# Editing a nanobody against a helix-turn-helix transcriptional regulator

The target is a helix-turn-helix transcriptional regulator.

Target sequence: MVNIRKLKAKLVEKDISIIELANVLGIDKSTVYRKLNKSGENFTVKDVEKISKALSLTYDDINDIFFTNVVA

Starting nanobody, numbered sequentially along the chain: QVQLVETGGGLVQPGGSLRLSCTASGYSGRVLELNWVRQAPGKGLEWLSGILVILDMIYYVDSVKGRFTISRDNAKNTLYLQMNSLQPDDTAVYFCARVEVKGETLDLRQYWGQGTQVTVSS

Predicted starting complex, target first:
């Protein structure tokens, strides 16, 4: 389960476009849009790795975005 | 399914040290994240430290930085928390938490131990 709201907020903060995210993930723009609209059901562990590295996410960011319901 | 067992808790004087262990047994998926969490009397859960395995990323809350050290031994399936300079405010039940993933998508499984009591008192 992915916190799409926080992911979108981080993309805005880092000035990352949908096209740039598509390039980071190695997928087309329509697939990125679909991932963002589905509560993150289609995000993979590899997607997490690529996004985390590309956006220089902190440990807190990663937990808040990708692992929200796991640890308080 | 995975079962987590914490050990190493006990009674210690202020300024003392304890080393907590958390050993995983049973069928284990791919480990994504390992965490230490505590609950002081009458309070909610407080996340202390964690390892994000796939990125080799370690984190500590500010209140324990420099005093606590998280580590693990993959061969023994064991997570550790070395706690130094313990203070009465560190009194709590300490839990380990483990996040696993099945397959390639974020199909996450979360496991908790039953906790180990740490009491810091004169």
């Amino acid at each position: 389960m992915v916190n799409i709201r926080k992911l979108k907020a981080k993309l805005v903060e880092k000035d990352i476009s949908i096209i740039e995210l598509a390039n980071v993930l190695g997928i087309d723009k329509s697939t990125v849009y679909r991932k963002l609209n589905k509560s993150g059901e289609n995000f993979t562990v590899k997607d997490v790795e690529k996004i985390s590295k590309a956006l220089s996410l902190t440990y807190d960011d990663i937990n808040d975005i990708f692992f929200t319901n796991v640890v308080a | 399914q995975v079962q987590l067992v914490e050990t190493g808790g006990g009674l210690v004087q202020p300024g003392g040290s304890l080393r907590l262990s958390c050993t995983a047994s049973g069928y284990s998926g791919r480990v994504l994240e390992l965490n230490w969490v505590r609950q002081a009397p009458g309070k909610g859960l407080e996340w202390l430290s964690g390892i994000l395995v796939i990125l080799d990323m370690i984190y500590y809350v500010d209140s324990v930085k420099g005093r606590f050290t998280i580590s693990r031994d993959n061969a023994k399936n064991t997570l550790y928390l070395q706690m130094n300079s313990l203070q009465p405010d560190d009194t709590a039940v300490y839990f380990c938490a483990r996040v696993e993933v099945k397959g390639e998508t974020l199909d996450l499984r979360q496991y908790w131990g039953q906790g180990t009591q740490v009491t810091v008192s004169s």

All structures and binding effects here come from computation, not measurement.

## Mutant 1: Tyr59Val

Problem: The binder's framework residue Tyr59 rests against a target tyrosine that happens to share its number. Does Tyr59Val reduce binding to the target?

Solution: No, it increases predicted binding. Val59 still meets target Tyr59, and binder Arg30 gains a contact with target Val45. A compact side chain may fit more comfortably beside the target's ring. This mutant becomes the reference, the design on which further edits are made.

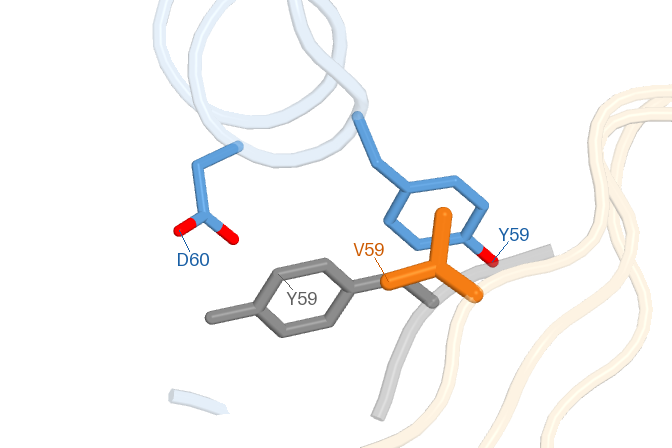
Tyr59Val beside target Tyr59 and Asp60, with the old side chain gray, the new one orange and target residues blue. Only one of the repeated predictions is pictured each time, with dashes for its possible hydrogen bonds; only those that persist from model to model count as bonds in the text.

## Mutant 2: Arg30Tyr

Problem: In the reference, Arg30 of CDR1 lies against target Val45. Does Arg30Tyr damage binding?

Solution: It does; predicted binding suffers. Tyr30 only grazes target Val45, perhaps because a rigid ring cannot follow the path of arginine's flexible chain. Arg30 stays.

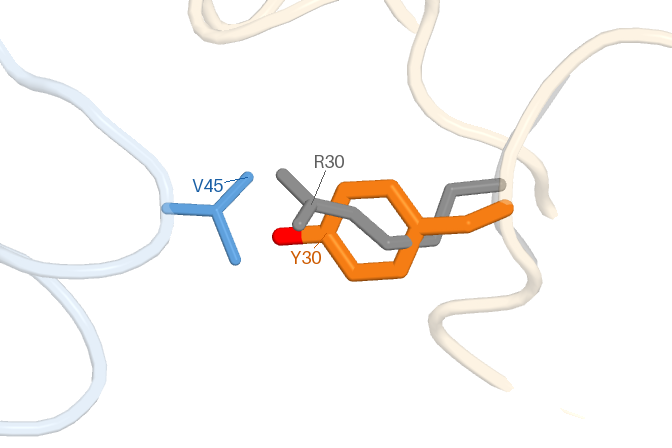
Arg30Tyr shown with target Val45.

## Mutant 3: Asp107Asn

Problem: Asp107 in CDR3 makes no lasting contact with the target. Is Asp107Asn tolerated without loss of affinity?

Solution: Yes, with predicted affinity about the same. Asn107 does not engage the target either, which suggests that the negative charge here matters little. The edit is not carried forward.

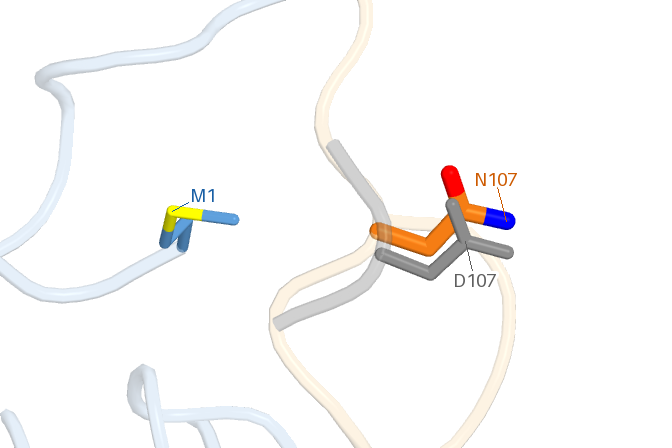
Asp107Asn shown with target Met1.

## Mutant 4: Gly50Met

Problem: Gly50 in CDR2 just brushes target Tyr59. Is Gly50Met an edit you would regret ordering, as far as binding goes?

Solution: Probably; predicted binding gets far worse. The mutant cannot be placed reliably on the target, so its contacts are unknown. Glycine has no side chain, and methionine may crowd either the target's tyrosine or the binder residues around it. The reference keeps Gly50.

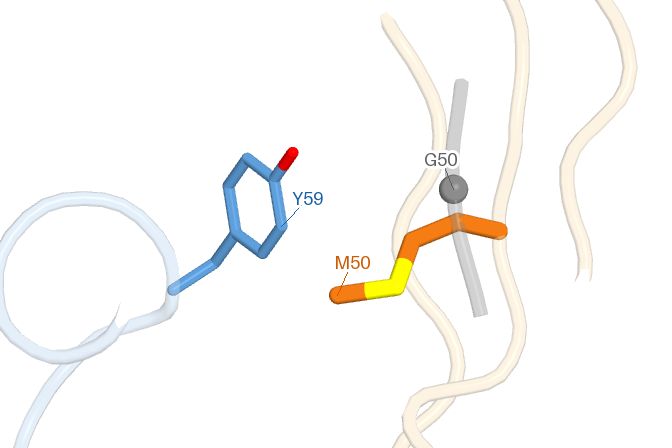
Gly50Met shown with target Tyr59.

## Mutant 5: Leu55Lys

Problem: Leu55 in CDR2 leans on Glu49 and Lys53, both in a target helix. Does Leu55Lys leave binding unchanged?

Solution: No, modelled binding goes down sharply, and no dependable bound arrangement emerges. Pairing a lysine with target Glu49 looks attractive, but target Lys53 could repel it. Leucine probably suits the site by resting on the hydrocarbon stems of these charged residues, and it is retained.

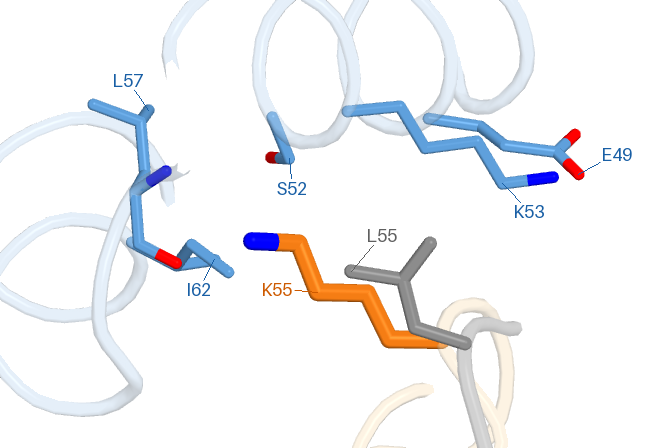
Leu55Lys laid onto the reference pose, with target Glu49, Ser52, Lys53, Leu57 and Ile62.

## Mutant 6: Gly50Phe

Problem: Binder Gly50 has only a glancing contact with the ring of target Tyr59. Does Gly50Phe reduce binding?

Solution: Yes, it greatly reduces predicted binding. Aromatic rings can stack, but here no trustworthy complex forms in the model. Since flexible methionine and rigid phenylalanine fare alike, lack of room is the likely explanation. Glycine stays.

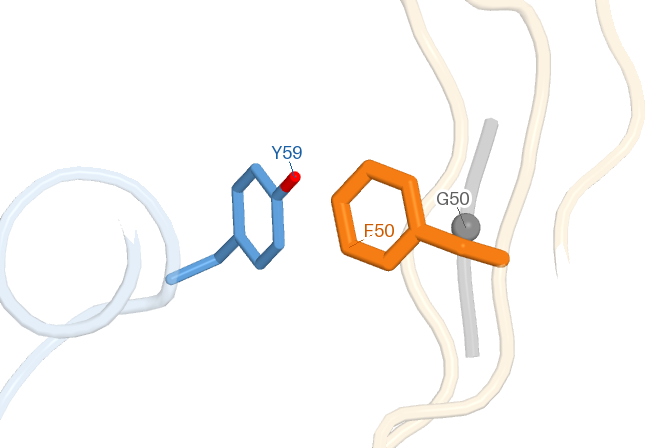
Gly50Phe shown with target Tyr59.

## Mutant 7: Leu106Tyr

Problem: Leu106 in CDR3 nestles among target Phe43, Val45, Val48 and Phe66. Is Leu106Tyr damaging to binding?

Solution: It is; computed binding suffers. Tyr106 keeps target Val45, Val48 and Phe66, reaches Val2 and hydrogen-bonds to the Phe66 backbone, but loses Phe43. Binder Glu33 also picks up target Phe67. The added contacts apparently do not repay the cost of fitting a larger, more polar side chain into this hydrophobic patch. Leu106 is kept.

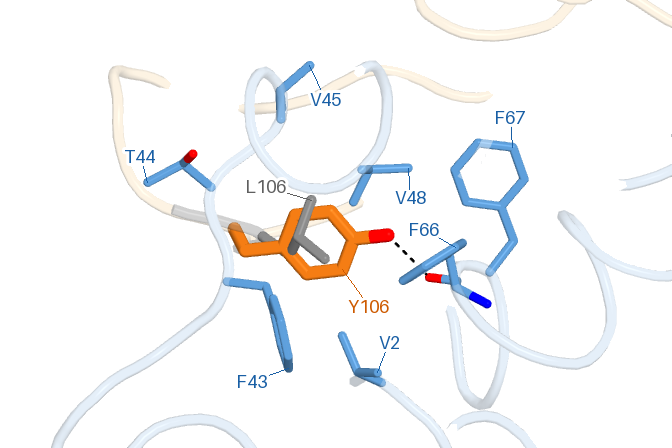
Leu106Tyr among target Val2, Phe43, Thr44, Val45, Val48, Phe66 and Phe67.

## Mutant 8: Glu104Tyr

Problem: The backbone of Glu104 in CDR3 hydrogen-bonds to the backbone of target Val45. Is Glu104Tyr tolerated without loss of affinity?

Solution: No, affinity is predicted to fall. The backbone bond survives and binder Glu33 gains a contact with target Phe67, so the contacts do not explain the loss. The reference keeps Glu104.

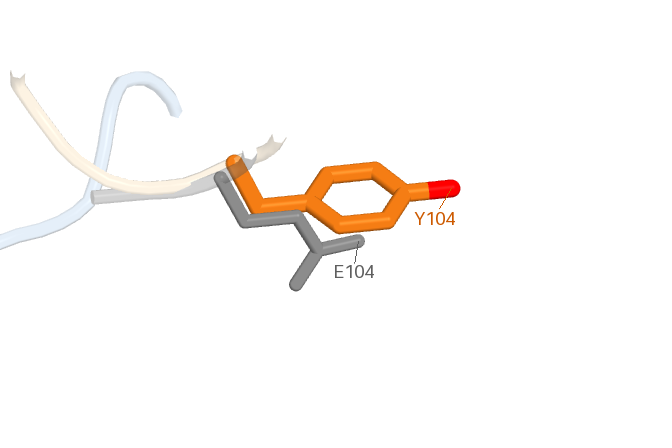
Glu104Tyr, with no target residue close enough to be drawn.

## Mutant 9: Leu52Gln

Problem: Leu52 in CDR2 sits against target Tyr59, Ile62 and Phe67. Would you regret ordering Leu52Gln?

Solution: Not really; predicted binding is essentially unchanged. Gln52 keeps target Tyr59 and Ile62 but lets go of Phe67. Binder Glu33 now touches that phenylalanine while losing its hydrogen bonds to target Tyr59 and Asn63, and binder Leu55 gains target Ser52. Glutamine is close to leucine in size, which may let the interface adjust around it. With no clear gain, Leu52 stays.

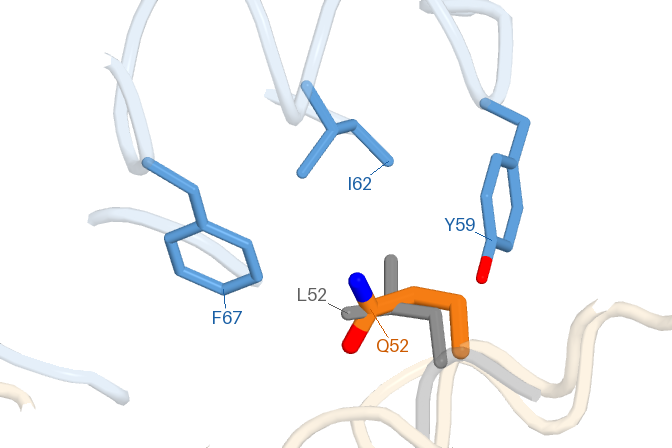
Leu52Gln shown with target Tyr59, Ile62 and Phe67.

## Mutant 10: Leu52Phe

Problem: The target partners of binder Leu52, namely Tyr59, Ile62 and Phe67, are largely hydrophobic. Does Leu52Phe leave binding unchanged?

Solution: No, computed binding drops steeply, and the binder's position becomes uncertain. Given that polar glutamine is tolerated, size and shape seem to matter more here than hydrophobicity, and the ring is probably too bulky. The edit is dropped.

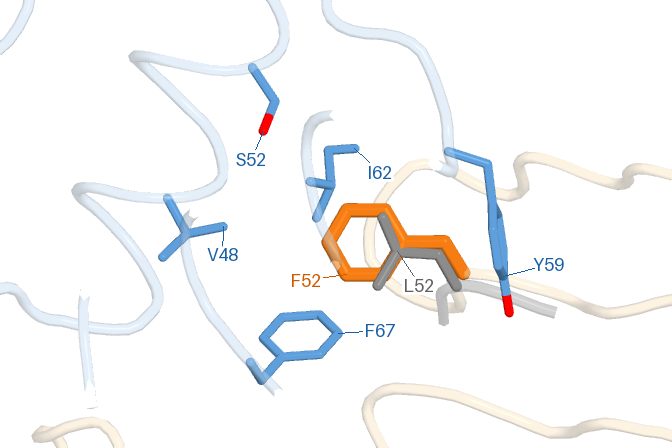
Leu52Phe shown with target Val48, Ser52, Tyr59, Ile62 and Phe67.

## Mutant 11: Val101Ile

Problem: Val101 in CDR3 touches target Val45. Does Val101Ile, which lengthens the side chain by a carbon, reduce binding?

Solution: Yes, it reduces predicted binding. Ile101 still touches target Val45, and binder Trp47 gains a contact with target Val71. The extra bulk may disturb a snug fit, though the contacts themselves show no cause. Val101 remains.

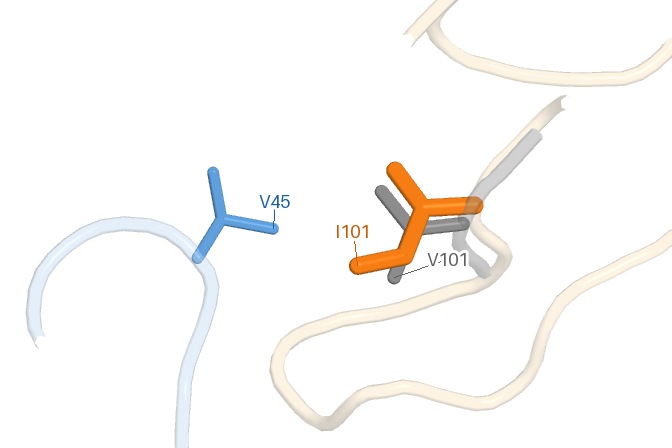
Val101Ile shown with target Val45.

## Mutant 12: Leu108Glu

Problem: Leu108 in CDR3 presses against target Phe67. Does Leu108Glu damage binding?

Solution: It does; modelled binding suffers badly, with no reliable complex to inspect. A carboxylate is costly to remove from water, and a phenylalanine ring likely offers it little in return. The reference keeps Leu108.

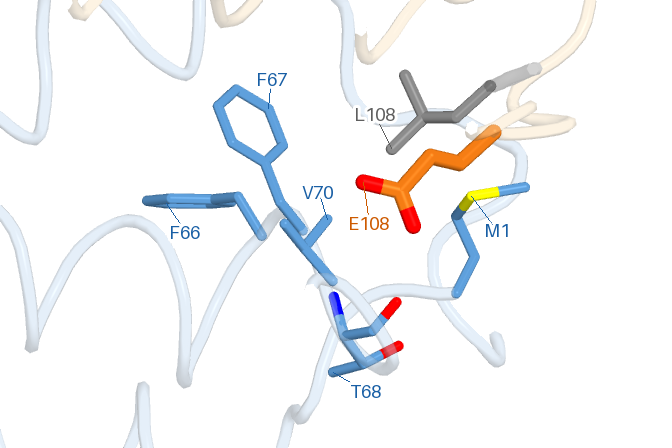
Leu108Glu laid onto the reference pose, with target Met1, Phe66, Phe67, Thr68 and Val70.

## Mutant 13: Leu32Ile

Problem: Leu32 in CDR1 contacts target Val45 and Phe67. Is Leu32Ile tolerated without loss of affinity?

Solution: Yes, expected affinity is about the same. Ile32 keeps the same partners, so either isomer seems to fit. Elsewhere, binder Glu33 meets target Phe67, while target Val71 gains a backbone hydrogen bond with binder Leu108 and a contact with binder Arg109. These additions bring no clear predicted benefit, and Leu32 stays.

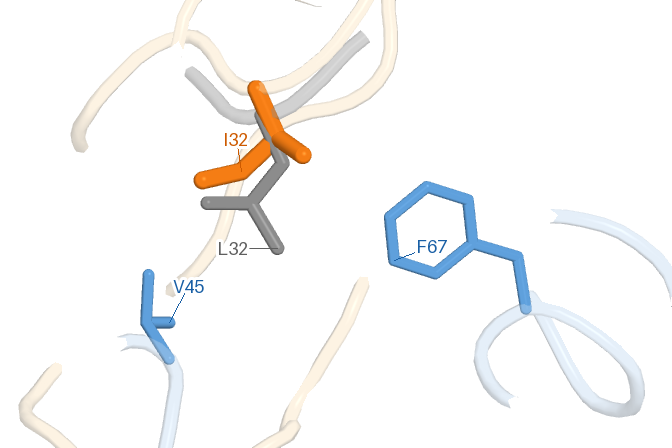
Leu32Ile shown with target Val45 and Phe67.

## Mutant 14: Val99Leu

Problem: Val99 in CDR3 rests on Val70, in a loop near the end of the target chain. Is Val99Leu an edit you would regret ordering?

Solution: No, it improves predicted binding. Leu99 keeps target Val70 and also reaches Phe67, although binder Arg30 loses its contact with target Val45. The longer side chain probably covers hydrophobic surface that valine cannot reach. This mutant, carrying Tyr59Val/Val99Leu, becomes the reference.

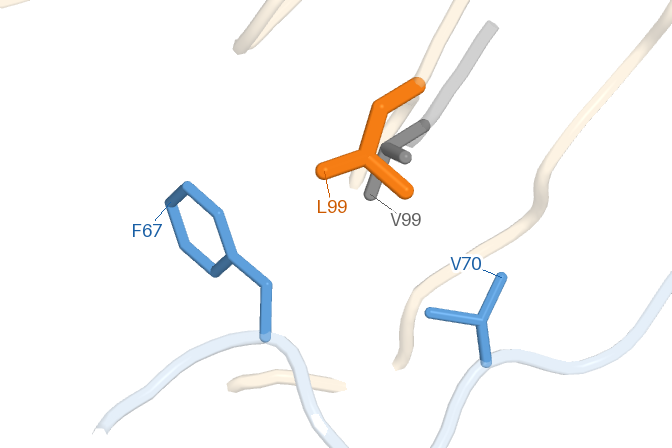
Val99Leu shown with target Phe67 and Val70.

## Mutant 15: Leu108Lys

Problem: In the new reference, binder Leu108 still lies against target Phe67. Does Leu108Lys leave binding unchanged?

Solution: No, predicted binding goes far down. Lys108 still touches target Phe67, but other contacts shift. Binder Val101, Thr105 and Leu106 lose target Val45, Asn42 and Phe66, respectively. Meanwhile binder Arg30 gains target Val45, binder Ile54 gains target Val48, and binder Glu104 adds a hydrogen bond to the target's Val45 backbone. Since glutamate also fares poorly, this position probably needs an uncharged, hydrophobic side chain. Leucine is retained.

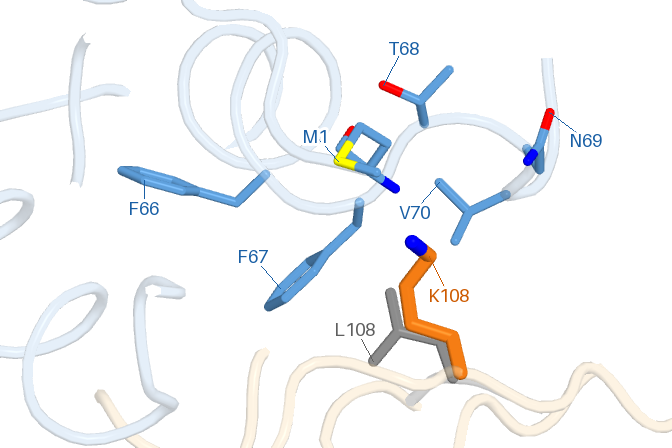
Leu108Lys shown with target Met1, Phe66, Phe67, Thr68, Asn69 and Val70.

## Mutant 16: Arg109Leu

Problem: Arg109 in CDR3 has no consistent partner on the target. Does Arg109Leu reduce binding?

Solution: Yes, computed binding falls greatly, and the mutant finds no convincing placement. Direct contacts cannot account for this. Arginine may help shape the CDR3 loop or contribute through its charge at a distance. It stays in the reference.

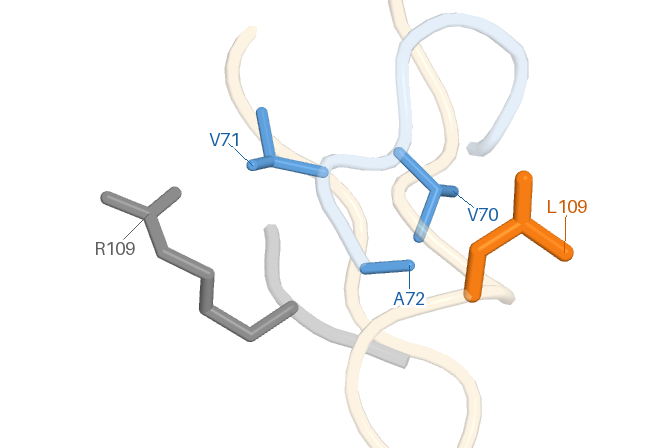
Arg109Leu laid onto the reference pose, with target Val70, Val71 and Ala72.

## Mutant 17: Ile51Asn

Problem: Ile51 in CDR2 makes only faint contact with target Tyr59. Does Ile51Asn harm binding?

Solution: It does; predicted binding suffers severely, and the bound structure is too uncertain to read. In antibody domains this residue usually points inward, so a polar replacement may unsettle the base of CDR2. Ile51 is kept.

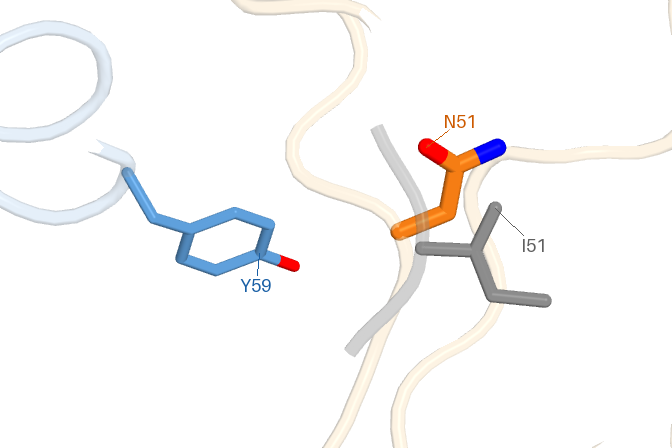
Ile51Asn laid onto the reference pose, with target Tyr59.

## What this target wants from a binder

The best design overall is Tyr59Val/Val99Leu. It is predicted to bind far better than the starting nanobody, with moderate confidence in the modelled interface.

Final sequence: QVQLVETGGGLVQPGGSLRLSCTASGYSGRVLELNWVRQAPGKGLEWLSGILVILDMIVYVDSVKGRFTISRDNAKNTLYLQMNSLQPDDTAVYFCARLEVKGETLDLRQYWGQGTQVTVSS

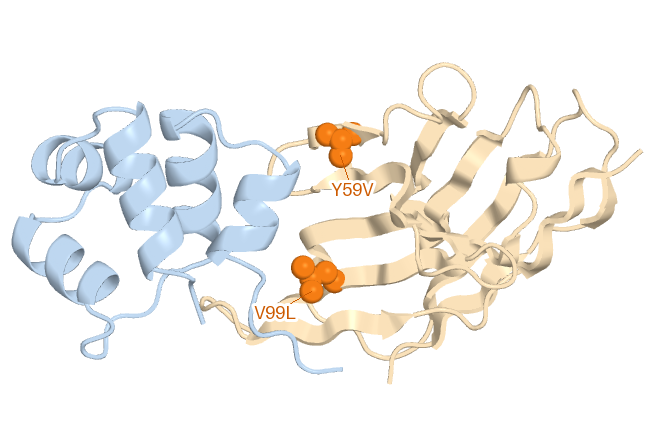
The whole final complex, with the target pale blue, the binder pale orange and the Tyr59Val/Val99Leu side chains as orange spheres.

The predictions favor medium-sized aliphatic side chains over the target's hydrophobic surface. Target Phe67 is surrounded by binder Leu32, Leu52, Leu99 and Leu108, with Leu99 also covering target Val70. Binder Leu106 fits among target Phe43, Val45, Val48 and Phe66. Binder Leu32, Ile54 and Val101 also meet target Val45, and binder Leu55 lies across target Glu49 and Lys53.

Target Tyr59 is another focus, contacted by binder Glu33, Trp47, Leu52, Met57 and Val59. Here the predictions prefer valine to tyrosine at binder position 59, and glycine to bulky residues at 50. Hydrogen bonds join binder Asn35 to target Tyr59, binder Glu33 to target Asn63, and the backbone of binder Glu104 to that of target Val45.

On the binder, the predictions argue against added bulk at 50, 52, 101 and 106, either charge at 108, lysine at 55, and tyrosine at 30 or 104. They tolerate the similarly sized replacements Leu32Ile, Leu52Gln and Asp107Asn without rewarding them. They also favor keeping Ile51 and Arg109, even though these residues make little or no contact with the target.